Designing a minibinder for the bacterial FMN reductase NtaB

The surface that this binder covers on NtaB, an NADH-dependent FMN reductase, is made mostly of helices and loops, with aromatic and aliphatic side chains lying among several lysines. The binder has 88 residues and meets this surface with its second and fourth helices.

Target sequence: MDEKAKKTALRMIPYGLYVLTSRSSEGAAAATVNWVTQASFEPPLVVVAVKTDSRIYGVLRSSGAFALNFLGKDQGEVAYAFFKPVESDERQIGGHEYDVGTTGSPILRAAPAFVECRVTDVVERGDHAVVVGEVVEAGVRREPEGRPDEAILWLKDLGPKIFYGG

Starting binder: GYTAEELIAMNDAQLMKAFFQGVMAILEAAGPDGPVEDLERDHAQLIQDFENVLAERPGKTEKQKQESLNAMKEFGQQNLDNAILDNQ

Backbone model:
């Protein structure tokens, strides 16, 4: 397989940026992710790819639930906060205040919108597991201006040479 | 860029952003035909500079410092590998 062609083709996939959160009896975890897509209308399913050696993956597998926290265009610093493992307590995760969602997952107060999911399937075949979640709760804290998919922070908004994929 | 004192005073998100900007600056300066050895050297120096900054930041455990460094190394290497492949 032509490695340059593979890399170029896979980098044509567009990505938003999201903060994945989850909580188990061992505590809360969060990580910025970009490999996210909707996968069904009925039931409403989303897919997120999660590094199998990450703390967020372990917490998510233990709880069977997670939230995706959406970010506005001006929230790049929120995304940067969660590029590494973070500490949490009952009021903050990674220095950000959160509410406890219906699934127990942290919902970042700074996030303009969120969905909460229950895990239905996990496929472990590579360095990221494919996690399928059924959407069981959703909220909008700040209405998007214009198209919702244009109002969110995209990976490319962090810089013209920024890639994660390929 | 930033002085060591400025970087040491940053919070984690700001420091990560500054590191990303450093990686992008290396890639911009080298351009599409930059020698691999120059990219690897400049990246290794950037990692060392940020490791030194992490060591001097107050209120962080050794685990927290290592977690930040690991994330920097992963991001930096991913983007260097992309640039190296593009130059071939």

Every structure and outcome here is a computational prediction, and none has been measured. Each candidate makes substitutions in the binder, starting from the best design so far, and is ranked against that design.

1. Q: In helix 2, binder A13 rests against target Y80 and A81, and binder K17 also lies on Y80. What happens with A13->Y and K17->Y? A: The candidate ranks far lower than the starting design, and both substitutions are dropped. It cannot be placed reliably on the target, so its contacts are unknown. Two added rings may crowd the space around target Y80.

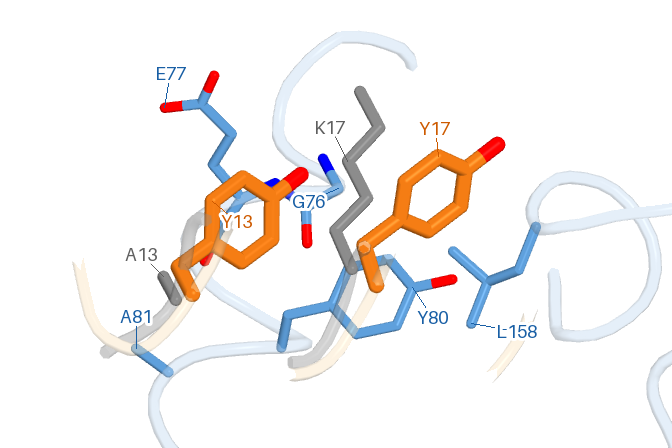
A13->Y and K17->Y near target E77, Y80 and A81, with old side chains in gray, new ones in orange and target residues in blue. The close-ups each come from a single predicted structure, whose polar contacts are dashed; a bond that most other predictions lack is treated as absent in the text.

2. Q: Binder F20, in helix 2, touches target Y80, F83 and I162. Binder E67, in helix 4, meets target P85 near the like-charged target E87. How do F20->W and E67->K fare? A: They rank far lower, and the starting design stays. No dependable bound arrangement emerges. Relieving a charge repulsion sounds helpful, but this pair cannot tell us what either substitution does alone.

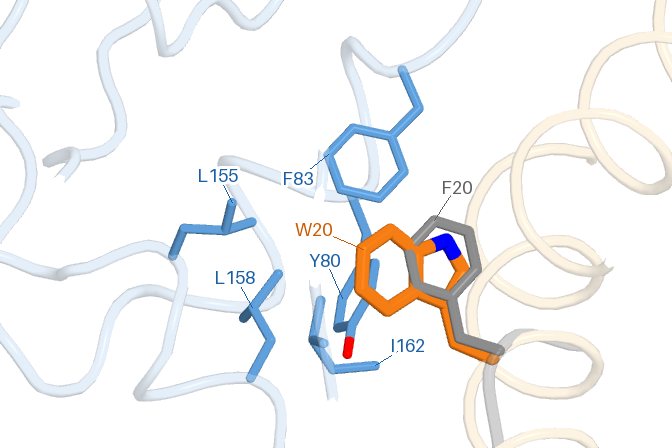
F20->W beside target Y80, F83, L155, L158 and I162.

3. Q: Binder K17 lies on target Y80, and binder F75, in helix 4, on target I162. What follows from K17->L and F75->Y? A: This candidate ranks lower and is set aside, its placement uncertain. Branched leucine may fit the target's ring less well than flexible lysine, or the new hydroxyl may be awkward in a nonpolar contact.

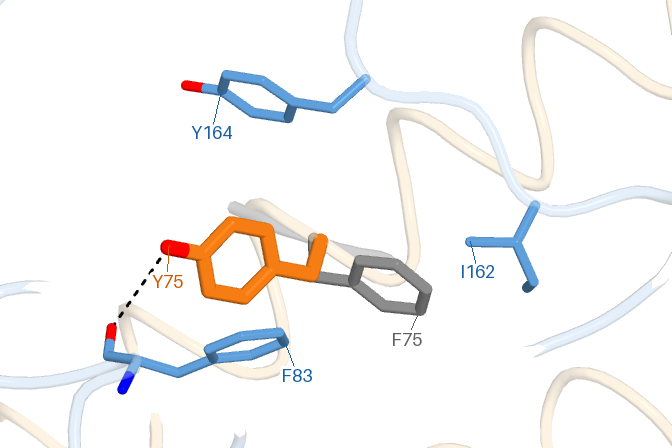
F75->Y with target F83, I162 and Y164.

4. Q: Binder M24, in helix 2, contacts target K161 and I162, while binder Q78, in helix 4, only grazes target F163, G165 and G166. What about M24->D with Q78->R? A: The pair ranks higher and becomes the best design so far. D24 sits against target G159, P160 and K161, hydrogen bonding to the K161 backbone. R78 reaches target Y164, though near the positive target K7, and binder F20 gains contact with target L158. A short carboxylate accepts backbone hydrogen bonds well, so D24 plausibly anchors this loop.

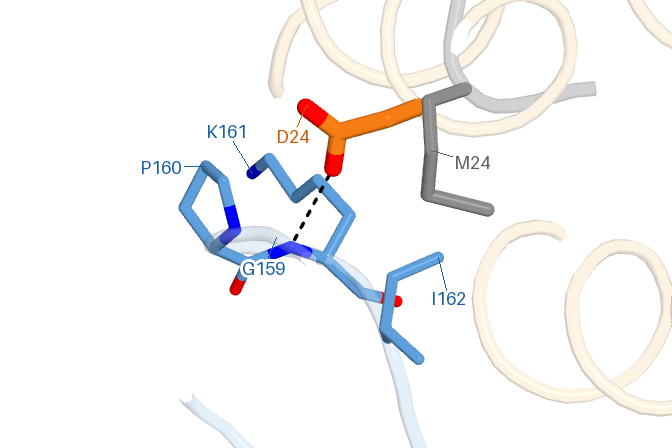
M24->D alongside target G159, P160, K161 and I162.

5. Q: Binder M16, in helix 2, leans on target Y80 and F83, and binder F75 covers target I162. Where do M16->Q and F75->Q leave the design? A: It ranks far lower, with no trustworthy model of the complex, and neither is kept. The likely cost is putting polar amides, which favor water, where two hydrophobic contacts were.

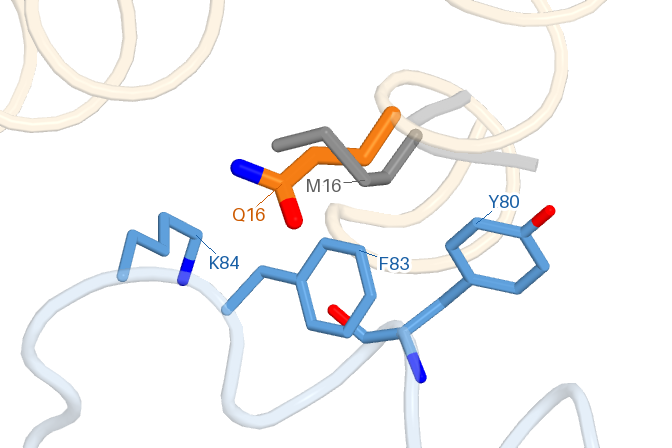
M16->Q near target Y80, F83 and K84.

6. Q: Binder E67 touches target P85, and binder R78 meets target Y164 close to target K7. What do E67->D and R78->Q do? A: The ranking is about level, so the best design so far keeps E67 and R78. D67 still touches P85, while Q78 only brushes the target. Since undoing the arginine appears to cost little, D24 probably accounts for most of the gain in candidate 4.

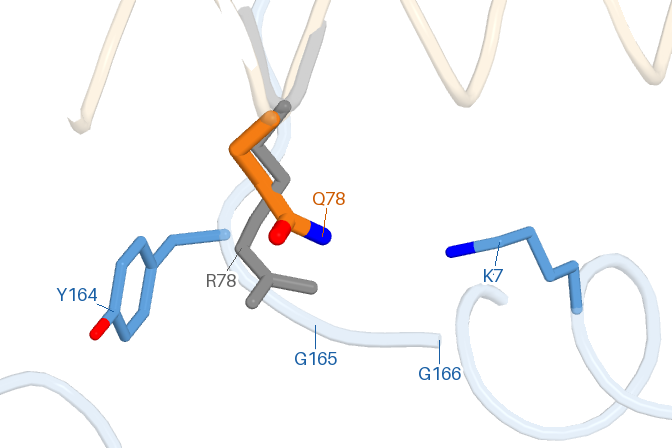
R78->Q with target K7, Y164, G165 and G166.

7. Q: Binder A13 sits against target Y80 and A81. Binder N82, in helix 4, hydrogen bonds to target K7 and touches target R11. How does A13->F with N82->Q compare? A: It ranks far lower and is discarded. The binder finds no convincing position, perhaps because a phenyl ring cannot fit where a methyl group sat, although the longer amide could also disturb the hydrogen bond.

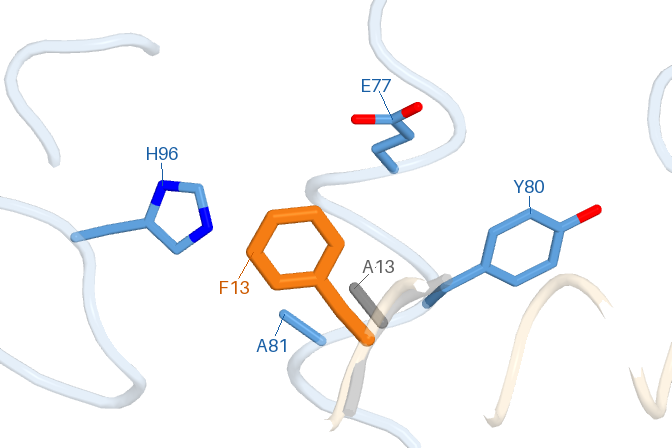
A13->F among target E77, Y80, A81 and H96.

8. Q: Suppose A13->F, at that same contact with target Y80 and A81, comes with L85->Y, replacing a helix 4 leucine that touches target K4 and K7. What then? A: Again the candidate ranks far lower, has no reliable placement and is dropped. All three candidates with a ring at binder position 13 fall steeply, which suggests limited room, though none changes that position alone.

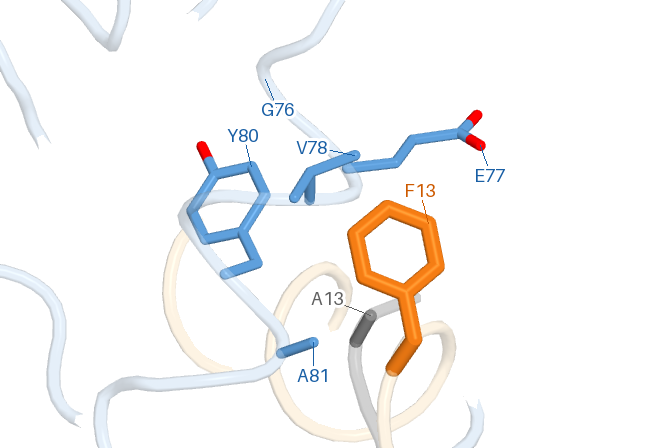
A13->F with target E77, V78, Y80 and A81.

9. Q: Binder K17 contacts target Y80, and binder F75 contacts target I162. What comes of K17->I and F75->M? A: The result ranks far lower, and the old residues stay. Its modelled interface is too uncertain to read. Both replacements are hydrophobic, so shape may matter: isoleucine branches close to the helix backbone, and methionine lacks a flat ring.

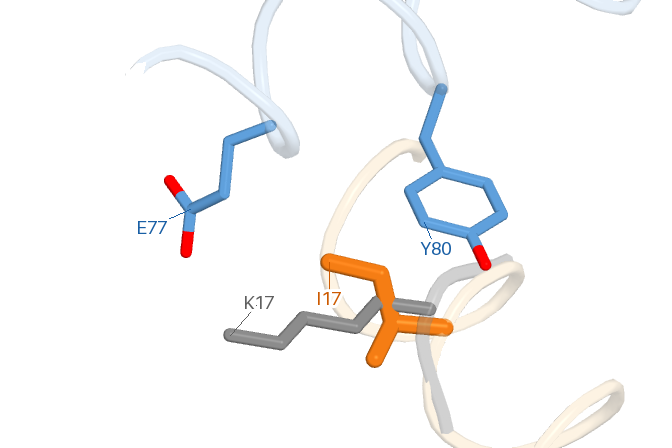
K17->I next to target E77 and Y80.

10. Q: Binder M16 lies against target Y80 and F83, while binder S68, in helix 4, skims target K84. How do M16->Y and S68->G rank? A: Far lower, so neither is carried forward. There is no credible complex to inspect. A rigid tyrosine may not fit where methionine bends into place, and glycine may loosen the helix.

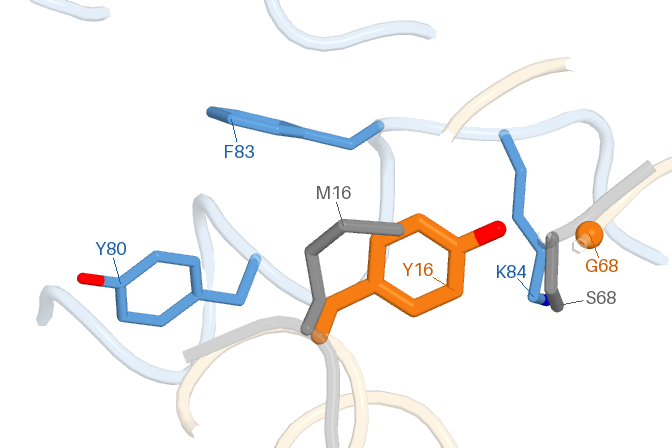
M16->Y and S68->G near target Y80, F83 and K84.

11. Q: Binder M16 spans target Y80 and F83, and binder N79, in helix 4, hydrogen bonds to the backbone of target F163. What is the effect of M16->S and N79->H? A: This pair ranks far lower and is left behind. H79 keeps the hydrogen bond and touches target I162, whereas S16 contacts Y80 but no longer F83. Lost hydrophobic coverage at position 16 is a likely cause, though histidine may contribute.

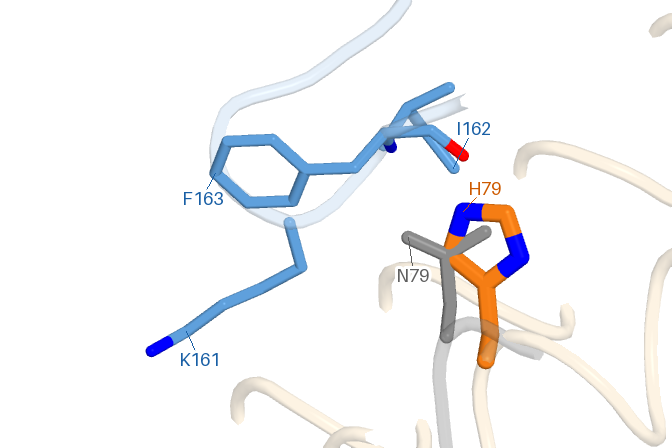
N79->H beside target K161, I162 and F163.

12. Q: Binder K17 rests on target Y80, and binder L85 on target K4 and K7. What should we expect from K17->V and L85->Y? A: The candidate ranks far lower and is not kept. How it would sit on the target is unclear. Valine suits helices poorly, but L85->Y also appears in candidate 8, so either could be responsible.

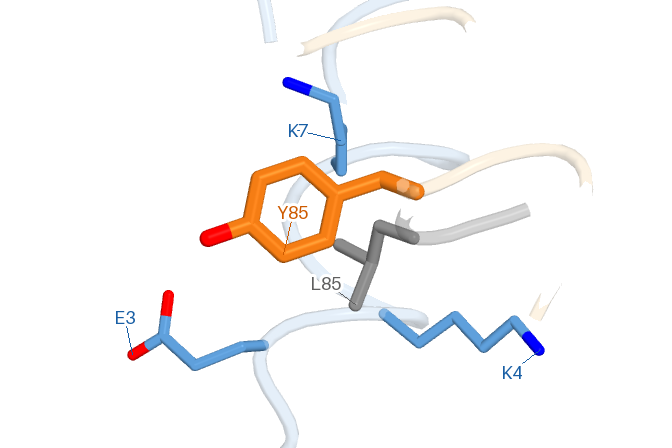
L85->Y near target E3, K4 and K7.

13. Q: Binder R78 touches target Y164 near the like charge of target K7, and binder N82 hydrogen bonds to that lysine and touches target R11. What do R78->M and N82->Y bring? A: The candidate ranks higher and takes over as the best design so far. M78 lies against target F163 and Y164, Y82 lies along target K7 and R11, and binder N79 gains packing against F163. Methionine probably suits the aromatic patch while removing a repulsion, and tyrosine offers a broad face to long basic side chains. Their shares of the gain cannot be separated.

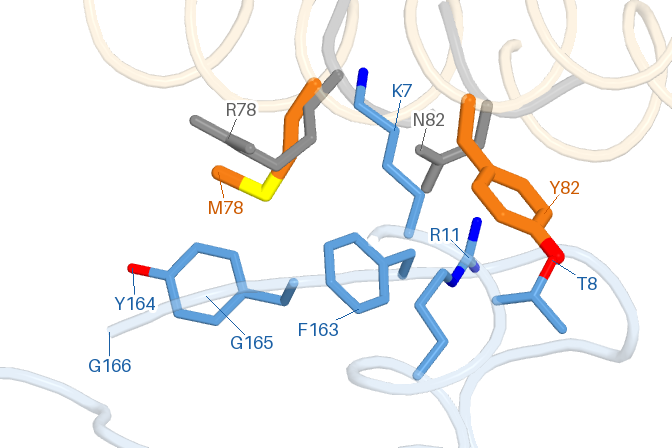
R78->M and N82->Y with target K7, R11, F163 and Y164.

14. Q: Binder F20 now contacts target Y80, F83 and L158, while binder T61, in a loop, has no lasting contact with the target. How do F20->W and T61->S turn out? A: They rank higher, and both are carried forward. W20 keeps those three contacts and adds target L155, I162 and Y164, and binder E28 now reaches target K161. The larger ring probably fills this hydrophobic patch better. Candidate 2 also contains F20->W, so its fall may reflect E67->K or the different residues then at the interface.

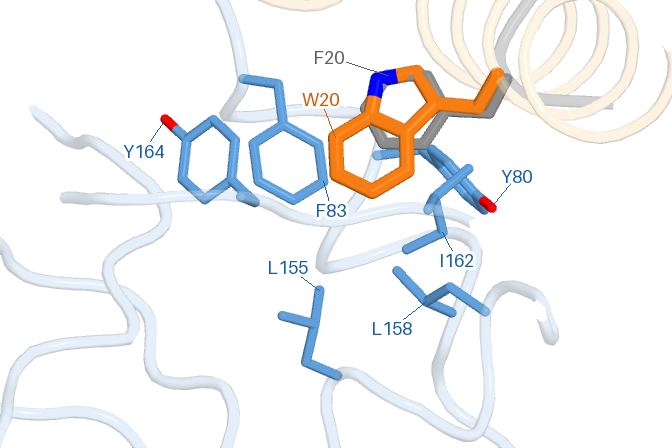
F20->W among target Y80, F83, L155, L158, I162 and Y164.

15. Q: Binder G76 and N87, both in helix 4, make no consistent contact with the target. What happens with G76->A and N87->R? A: The design ranks higher, and both are kept. Neither new residue settles against the target. Elsewhere, binder D24 gains packing against target K161, and binder Y82 loses a backbone hydrogen bond to target K7. These contacts do not explain the gain, though alanine may steady the helix.

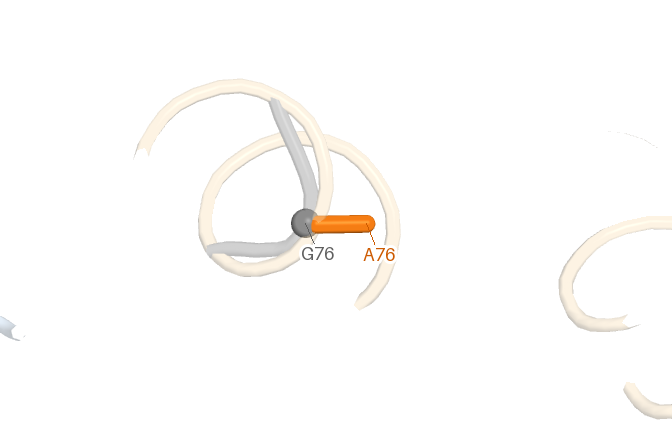
G76->A, with no target residue near enough to be drawn.

Candidate 15 is the best design overall and ranks far higher than the start, with a confidently predicted interface. Relative to the start, it carries F20->W, M24->D, T61->S, G76->A, Q78->M, N82->Y and N87->R.

Final binder: GYTAEELIAMNDAQLMKAFWQGVDAILEAAGPDGPVEDLERDHAQLIQDFENVLAERPGKSEKQKQESLNAMKEFAQMNLDYAILDRQ

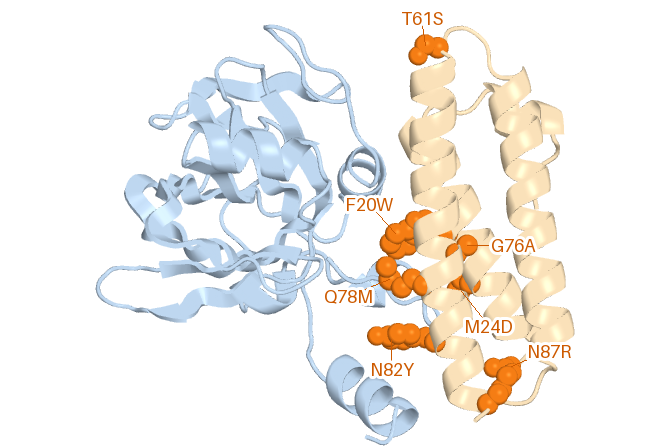
The whole final complex, with the target in pale blue, the binder in pale orange and side chains that differ from the start as orange spheres.

So what does NtaB want from a binder? On helix 2, the predictions favor a small A13, a flexible hydrophobic M16 and a long, unbranched K17 around target Y80. They favor a large aromatic at binder position 20, bridging target Y80 and F83 to L155, L158, I162 and Y164. Acidic side chains suit the neighboring loop, where binder D24 hydrogen bonds to the backbone of target K161 and I162, and binder E28 forms a salt bridge with K161.

On helix 4, the favored design lays hydrophobic F75 and M78 over target I162 to Y164, hydrogen bonds N79 to the backbone of target F163, and sets aromatic Y82 against target K7 and R11. Binder D12, E74 and D86 make modelled salt bridges with target K84, K51 and K7, respectively, though no candidate tests them.

The predictions disfavor candidates with a ring at binder position 13 or 85, a branched residue at 17, or the replacements tried for M16 and F75. Because the substitutions come in pairs, each of these warnings about a single position remains an inference.